# Reading a minibinder's interface with a Curtobacterium immunity protein

The starting design is an 83-residue minibinder that lays two helices and their connecting loop against a contact-dependent growth inhibition system immunity protein from an unclassified Curtobacterium.

Target sequence: MKPSLERLRELGALAPHVYDFLAAYFNYDWDLDYADAESLYADSLDRLRPTARDQYVAEARLLERELPDDESVLEYIYWVGAAIDFEGDFGVSPVEWLRGLVERLEHPRPLPSDHRESSSG

Starting design: SLREIVQRLGSETFDIAFEITRRVQTEEDFDRVVALTDRFEALKDALGAAADDDDEAKEAIRDGLAVIKREAEELLAEVKRKN

A model of the two together, with the target as the first chain:
Amino acid sequence: MKPSLERLRELGALAPHVYDFLAAYFNYDWDLDYADAESLYADSLDRLRPTARDQYVAEARLLERELPDDESVLEYIYWVGAAIDFEGDFGVSPVEWLRGLVERLEHPRPLPSDHRESSSG
Amino acid sequence: SLREIVQRLGSETFDIAFEITRRVQTEEDFDRVVALTDRFEALKDALGAAADDDDEAKEAIRDGLAVIKREAEELLAEVKRKN
């Protein structure tokens, strides 16, 4: 089920923090800054403050409800411009990747690595 | 090096593609930018599969990647003009 461009824009407006995160962190060169997706998540998602995290969780849950199949998730990621290789970087399908994003936001790792140098880009 | 050139072409092409997606107003134009990025990735895959000593194939693929970047620049200019 391929979402229309109008629908993709609507979802971006409803989930703007997740949109900005994906576009900024999963840029084309992200694998020059991070050894893997886990280290990217540790440097970004795991560091969210509680109030910001609540907003990201709400947005990611919305996306999960509204993008129910691999095609819809893939098209959203294309529209955002995020350089995600679902199988190569995560070993999962697009839908599984989105579920994993929601899960990581809900259950951040207890402490980021003790590395205080964040790669802000 | 060839790897550095390809990385730069990819970075530049995808930056252009992302700007296009923020500007497109039609499904047709969105599909055009998706097709460009798909072609870019397909050529990168072909480059990775090329024999290390097949300079002719590698050069042809590099040239194809540069063509895709030029097409992205042209699409961005078109989208800016009509939107």

The binder's loop and the beginning of helix 2 sit against target Leu5. Further along, helix 2 passes over target Tyr78, while both helices reach the target loop around Tyr28. All structures and effects here are computed by comparing predicted interfaces, and none is measured.

## The connecting loop and its flanking helices

What does Val34Asn do in the binder's helix 2? Predicted affinity falls sharply. Val34 rests against target Tyr78, and with asparagine the model cannot place the binder reliably. Losing a nonpolar partner for the ring may be the cause, at least in this version of the binder.

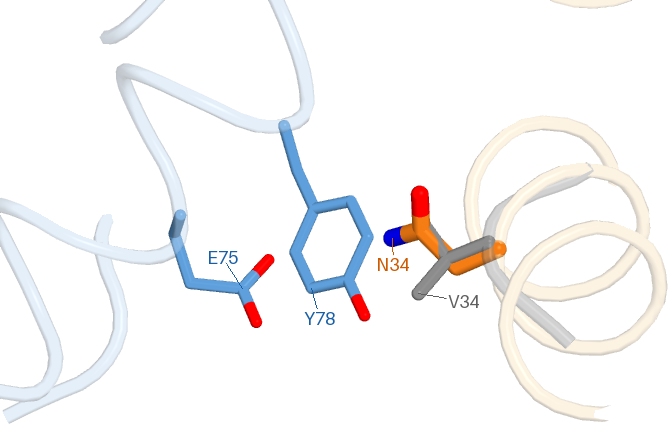
Val34Asn overlaid on the earlier pose, with the old side chain gray, the new one orange, and target Glu75 and Tyr78 blue. Only one of the repeated predictions is pictured each time, with dashes for its possible hydrogen bonds; some don't hold up in repeat predictions, and the text doesn't count them.

How do Phe18Leu, Arg22Leu and Gln25Tyr fare together? They are expected to reduce affinity greatly. The original residues only graze the target: Phe18 at Gly81, Arg22 at Arg9 and Tyr19, and Gln25 at Leu5 and Arg9. Such light contacts do not explain why this candidate has no dependable pose.

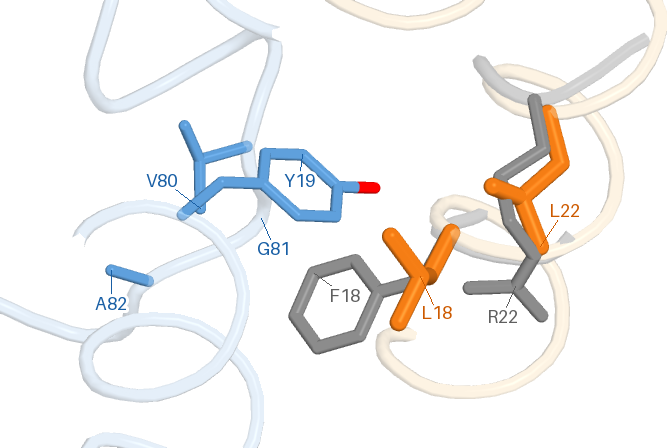
Phe18Leu and Arg22Leu overlaid on the earlier pose, near target Tyr19, Val80 and Gly81.

What about Val24Lys in the loop? The predicted effect is strongly negative. Val24 lies against target Leu5, and its backbone hydrogen-bonds to target Arg9. The new placement is uncertain, but lysine would plausibly fit the leucine less well and bring positive charge toward the arginine.

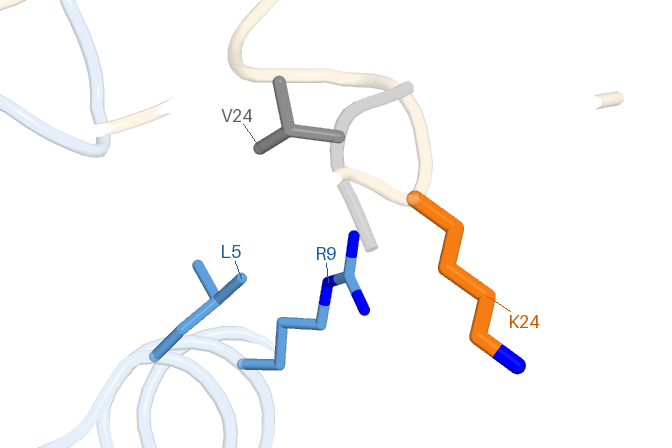
Val24Lys overlaid on the earlier pose, beside target Leu5 and Arg9.

What follows from Gln25Arg, Phe30Val and Asp38Tyr? Predicted affinity is much lower. Gln25 contributes little contact, but Phe30 nestles among target Leu5, Leu8 and Trp79, and Asp38 hydrogen-bonds to target Tyr78. Valine could underfill that hydrophobic patch, though without a reliable pose or separate tests no single mutation takes the blame.

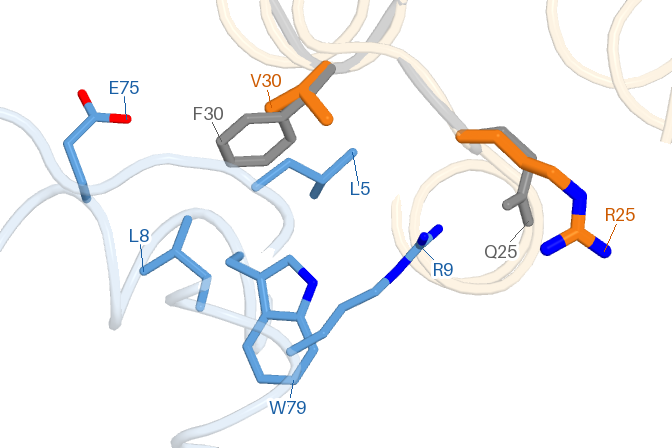
Phe30Val and Gln25Arg overlaid on the earlier pose, near target Leu5, Leu8, Arg9 and Trp79.

## Across target Tyr78 and Tyr28

How does the design respond to Gln7Thr, Phe18Ile and Glu41Met? Predicted affinity rises substantially, and this candidate becomes the running best. Where Glu41 only brushed target Tyr28, Met41 lies across target Tyr78, Ala83 and Asp85. Ile18 settles against target Gly81, binder Phe14 gains target Gly81 and Ala83, and binder Ser11 meets Tyr28.

In exchange, position 7 loses its contact with target Leu32, and hydrogen bonds disappear from binder positions 7 and 11 to Asp29, from Thr21 to the Trp79 backbone, and from Lys44 to Tyr28. The added packing seems to outweigh these losses, but the credit belongs to the mutations as a group.

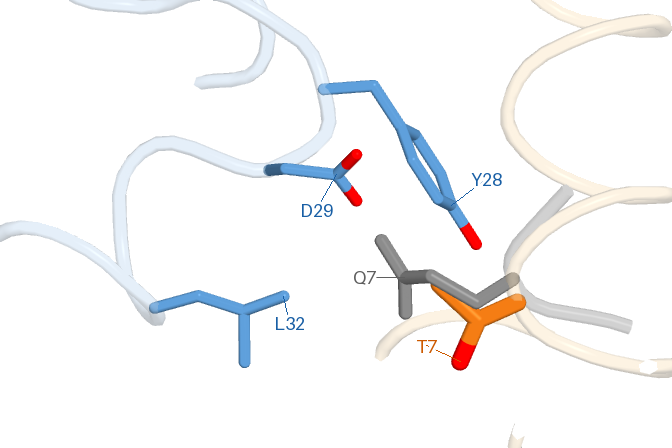
Gln7Thr with target Tyr28, Asp29 and Leu32.

What does Val34Asn do on this new background? Predicted affinity again decreases steeply. Valine still leans on target Tyr78, and the asparagine candidate has no convincing placement, suggesting that this version also depends on the nonpolar contact.

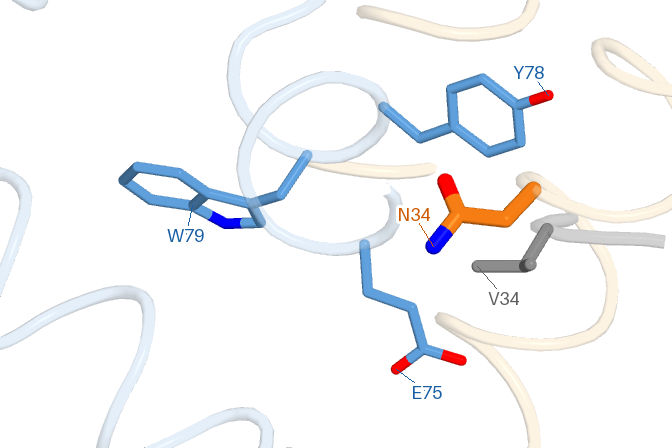
Val34Asn overlaid on the earlier pose, near target Glu75, Tyr78 and Trp79.

What if Thr26Ser, Asp31Glu and Met41Glu come together? The predicted effect is large and negative. In the running best, Thr26 skims target Leu5, binder Asp31 pairs with target Lys2 while lying near target Glu75, and Met41 reaches target Asp85. Glutamate at 41 might repel that aspartate, but the pose is unresolved and the other mutations may contribute.

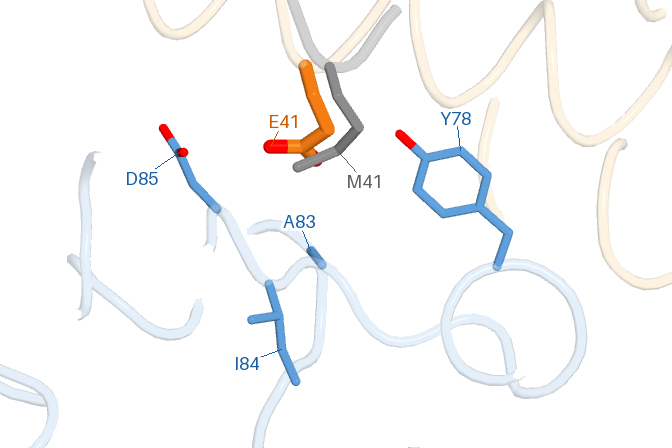
Met41Glu overlaid on the earlier pose, by target Tyr78, Ala83, Ile84 and Asp85.

Where do Asp31Tyr, Thr37Phe and Lys44Leu lead? Predicted affinity ends up far lower. The mutations remove the charges behind the salt bridges from binder Asp31 to target Lys2 and from binder Lys44 to the target's own Asp31. They also add bulk where Thr37 meets target Tyr78. Any of these could explain why no clear pose emerges.

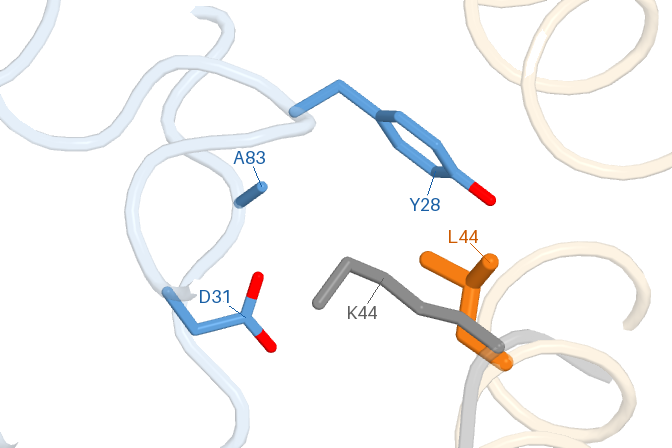
Lys44Leu overlaid on the earlier pose, near target Tyr28, Asp31 and Ala83.

How does Gly10Leu play out in helix 1? It is expected to reduce affinity markedly. Leucine makes no more than the glancing contact glycine had with target Tyr28, while binder Ile18 loses its packing against target Gly81. The extra bulk may shift how the helix sits.

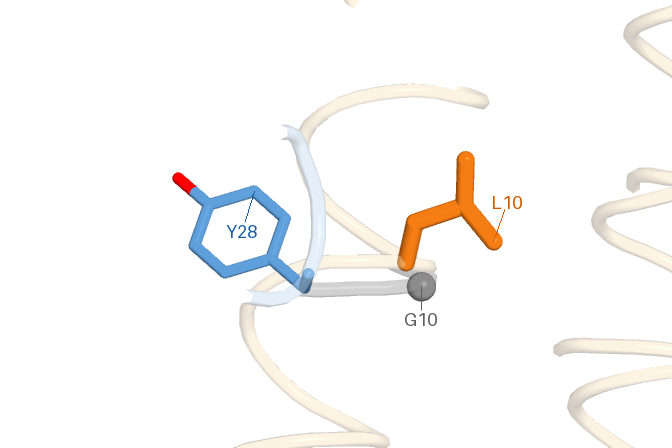
Gly10Leu beside target Tyr28.

And Phe40Ile, in helix 2? Predicted affinity increases, and the mutation joins the running best. Phenylalanine pressed against target Tyr28, which isoleucine hardly reaches, but binder Met41 now also contacts target Ile84. A smaller side chain may let its neighbor settle more closely.

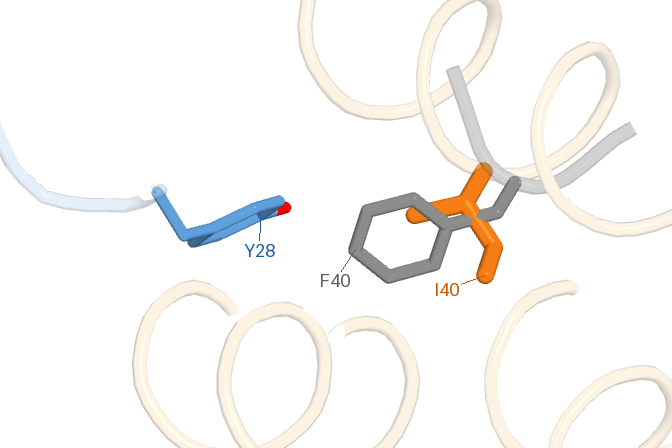
Phe40Ile beside target Tyr28.

## From target Leu5 to Asp85

What happens with Glu27Ser, near the start of helix 2? Predicted affinity falls a long way. Glu27 lies along target Ser4 and Leu5 and hydrogen-bonds to the Leu5 backbone. Serine is probably too short to do the same, and the model finds no trustworthy arrangement.

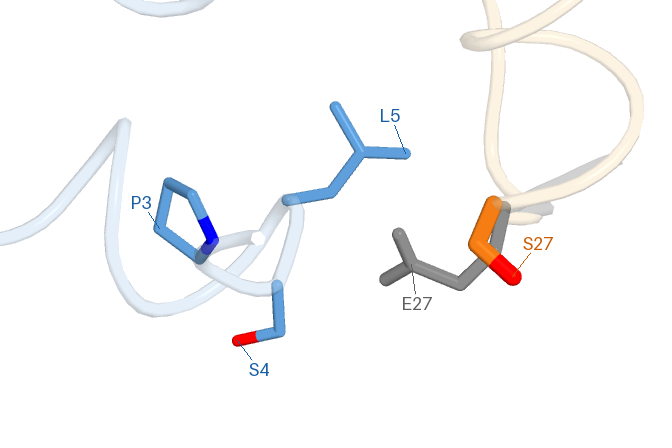
Glu27Ser overlaid on the earlier pose, by target Pro3, Ser4 and Leu5.

What comes of pairing Phe14His with Asp45Asn? Predicted affinity is about the same, and neither is kept. His14 retains phenylalanine's contacts with target Tyr28 and Gly81 but loses Ala83. Asn45 replaces a like-charge encounter with target Asp85 with a hydrogen bond. A loss and a gain may cancel, or each may matter little.

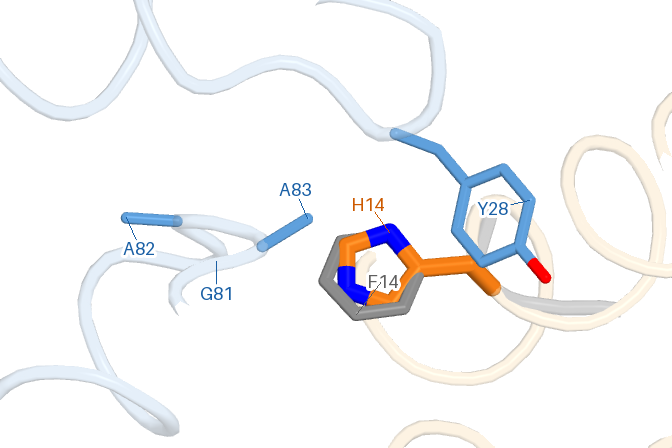
Phe14His with target Tyr28, Gly81, Ala82 and Ala83.

How does Val34Asn behave with Ile40 in place? Predicted affinity is essentially unchanged, so the running best keeps valine. Asparagine now rests against target Tyr78 as valine does, so the position need not always be hydrophobic. Only Phe40Ile separates this candidate from the previous Val34Asn candidate, though the contacts do not explain the new tolerance.

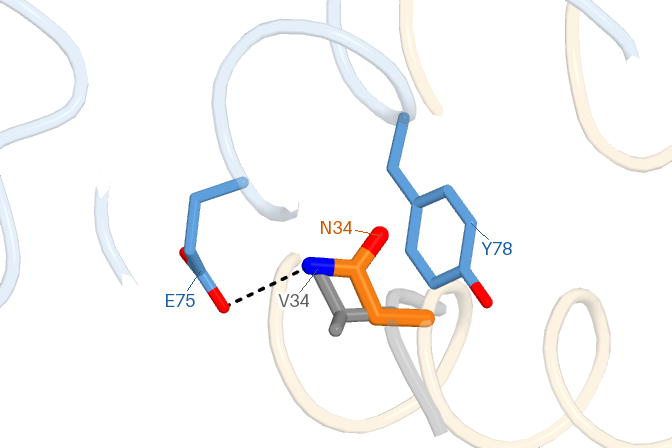
Val34Asn with target Glu75 and Tyr78.

What do Arg22Trp and Val34His bring? The predicted effect is negative. In the running best, Arg22 hydrogen-bonds to target Tyr19 and the backbone of Trp79 and Val80, whereas tryptophan merely grazes target Arg9. His34 keeps the contact with target Tyr78 and adds packing and a hydrogen bond to target Glu75, which no longer lies close to binder Asp31. Losing arginine's bonds may outweigh these apparent gains, but neither mutation is tested alone.

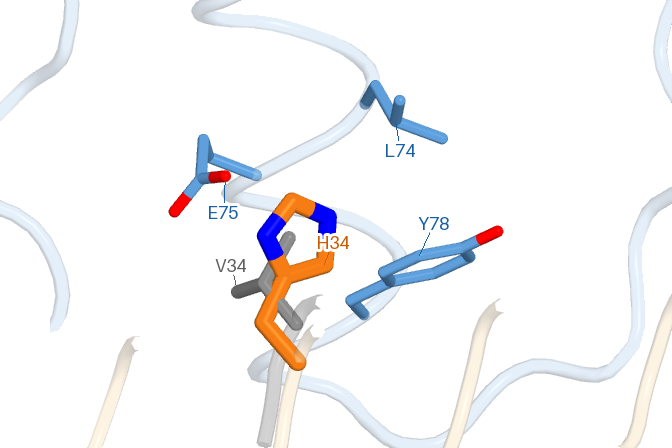
Val34His with target Leu74, Glu75 and Tyr78.

How about Thr21Gly, Phe30Met and Lys44Glu? Predicted affinity decreases greatly. Thr21 and Phe30 both lean on target Trp79, while Lys44 engages target Tyr28 and forms a salt bridge with target Asp31. The candidate cannot be placed with confidence. Glycine could loosen the helix, methionine lacks the flat ring, and glutamate would face a like charge, so there are several suspects.

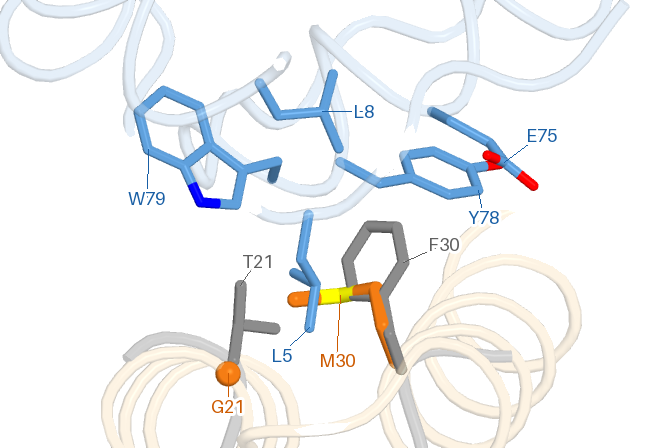
Phe30Met and Thr21Gly overlaid on the earlier pose, near target Leu5, Leu8, Tyr78 and Trp79.

What is the effect of Thr26Ile in the loop? Predicted affinity is far lower. Thr26 has only marginal contact with target Leu5, which does not account for the loss of a reliable pose. One possibility is that its hydroxyl caps the start of helix 2, a job isoleucine cannot do.

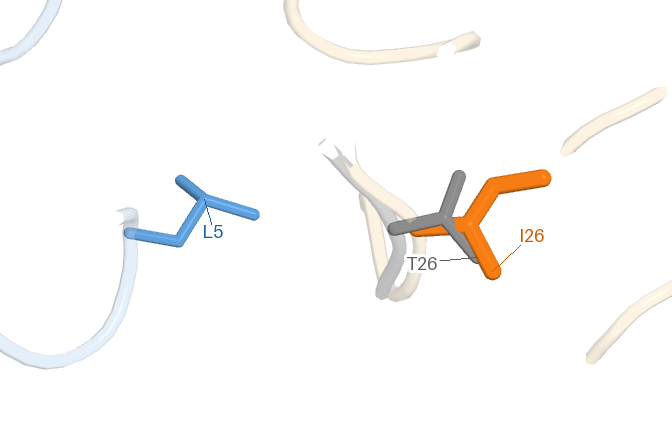
Thr26Ile overlaid on the earlier pose, beside target Leu5.

## Along the face of helix 2

What happens when Val34Asn comes with Asp45Lys? The pair is expected to enhance affinity, and both mutations enter the running best. Asp45 put a negative charge beside target Asp85, whereas Lys45 forms a salt bridge with it. Asn34 stays against target Tyr78, which binder Phe30 now reaches too, while Ile18 eases away from target Gly81. Since Val34Asn alone was neutral on the same background, the charge reversal is the likely source of the gain.

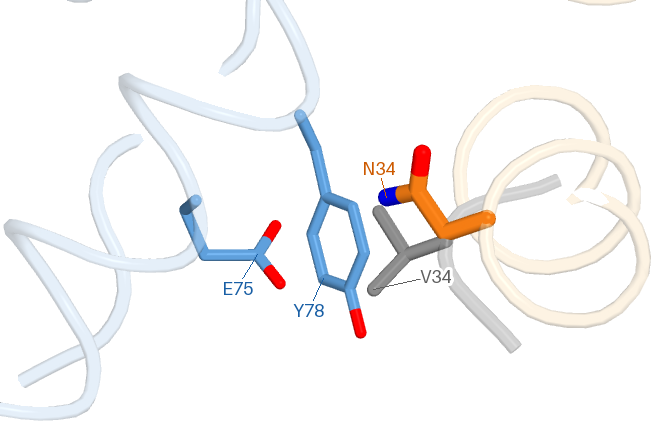
Val34Asn with target Glu75 and Tyr78.

Next door, what does Lys44Arg do? Predicted affinity holds roughly steady, and lysine stays. Arginine preserves the packing against target Tyr28 and the salt bridge with target Asp31. It adds a hydrogen bond to the Tyr28 backbone, and binder Ile18 regains target Gly81, without evident benefit. Either long, positive side chain appears to serve.

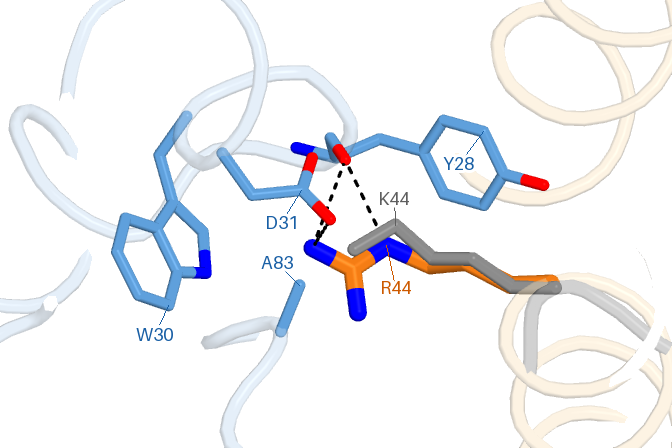
Lys44Arg with target Tyr28, Trp30, Asp31 and Ala83.

How does a candidate with Ile18Phe, Phe30Arg and Ala49Met compare? Its predicted affinity is much lower. Arg30 keeps target Leu5 but abandons Leu8, Tyr78 and Trp79, instead bonding to target Glu75 and the Pro3 backbone, close to the like charge of Lys2. Phe18 lies against target Val80 and Gly81, and Met49 makes no lasting contact.

Elsewhere, binder Arg22 gains packing against Trp79 and Asn34 bonds to Glu75, but Arg22 loses its bond to target Val80, Val24 its bond to target Arg9, and Glu27 its contact with target Ser4. Vacating the hydrophobic patch is a plausible cause, although Phe30Arg is not isolated.

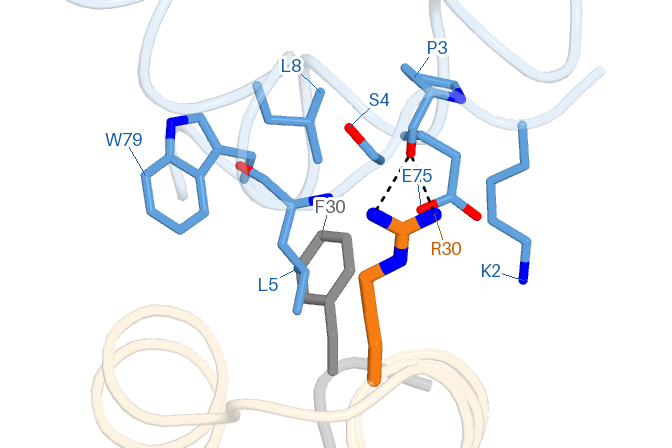
Phe30Arg with target Lys2, Pro3, Leu5, Leu8, Glu75 and Trp79.

## The whole interface

The best design overall carries Gln7Thr, Phe18Ile, Val34Asn, Phe40Ile, Glu41Met and Asp45Lys. Its interface is confidently modelled, and its predicted affinity is far higher than that of the start.

Final design: SLREIVTRLGSETFDIAIEITRRVQTEEDFDRVNALTDRIMALKKALGAAADDDDEAKEAIRDGLAVIKREAEELLAEVKRKN

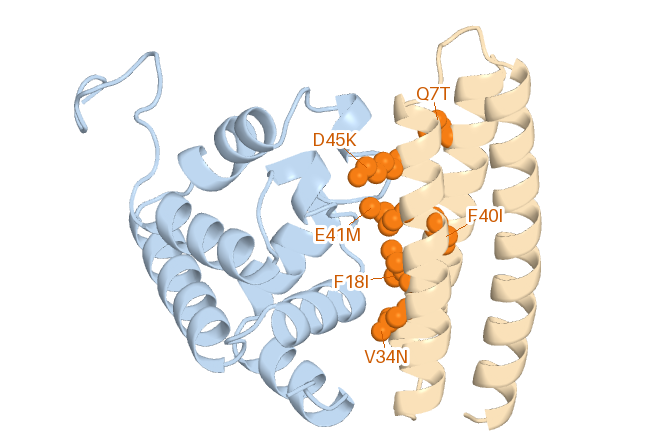
The final complex, with the target pale blue, the binder pale orange and side chains that differ from the start as orange spheres.

The predictions favor a binder that covers the target's nonpolar surfaces. Phe30 sits among target Leu5, Leu8, Tyr78 and Trp79, with Val24 also against Leu5. Phe14 spans target Tyr28, Gly81 and Ala83, and Met41 joins it at Ala83. Binder Asn34, Thr37 and Asp38 line Tyr78, though asparagine is tolerated only in the backgrounds with isoleucine at 40.

Around that packing, they favor polar side chains with reach: Glu27 for the target Leu5 backbone, and Arg22 for target Tyr19 and the backbone of Trp79 and Val80. Charges complement the target, with an acid at 31 for target Lys2, lysine or arginine at 44 for target Asp31, and lysine at 45 for target Asp85.

The predictions argue against leucine at 10, lysine at 24, isoleucine at 26 and serine at 27, and against leaving an acid at 45. Replacing Phe30 or Arg22, returning position 41 to glutamate, or removing the positive charge at 44 also looks unfavorable, although that evidence comes only from combined mutations.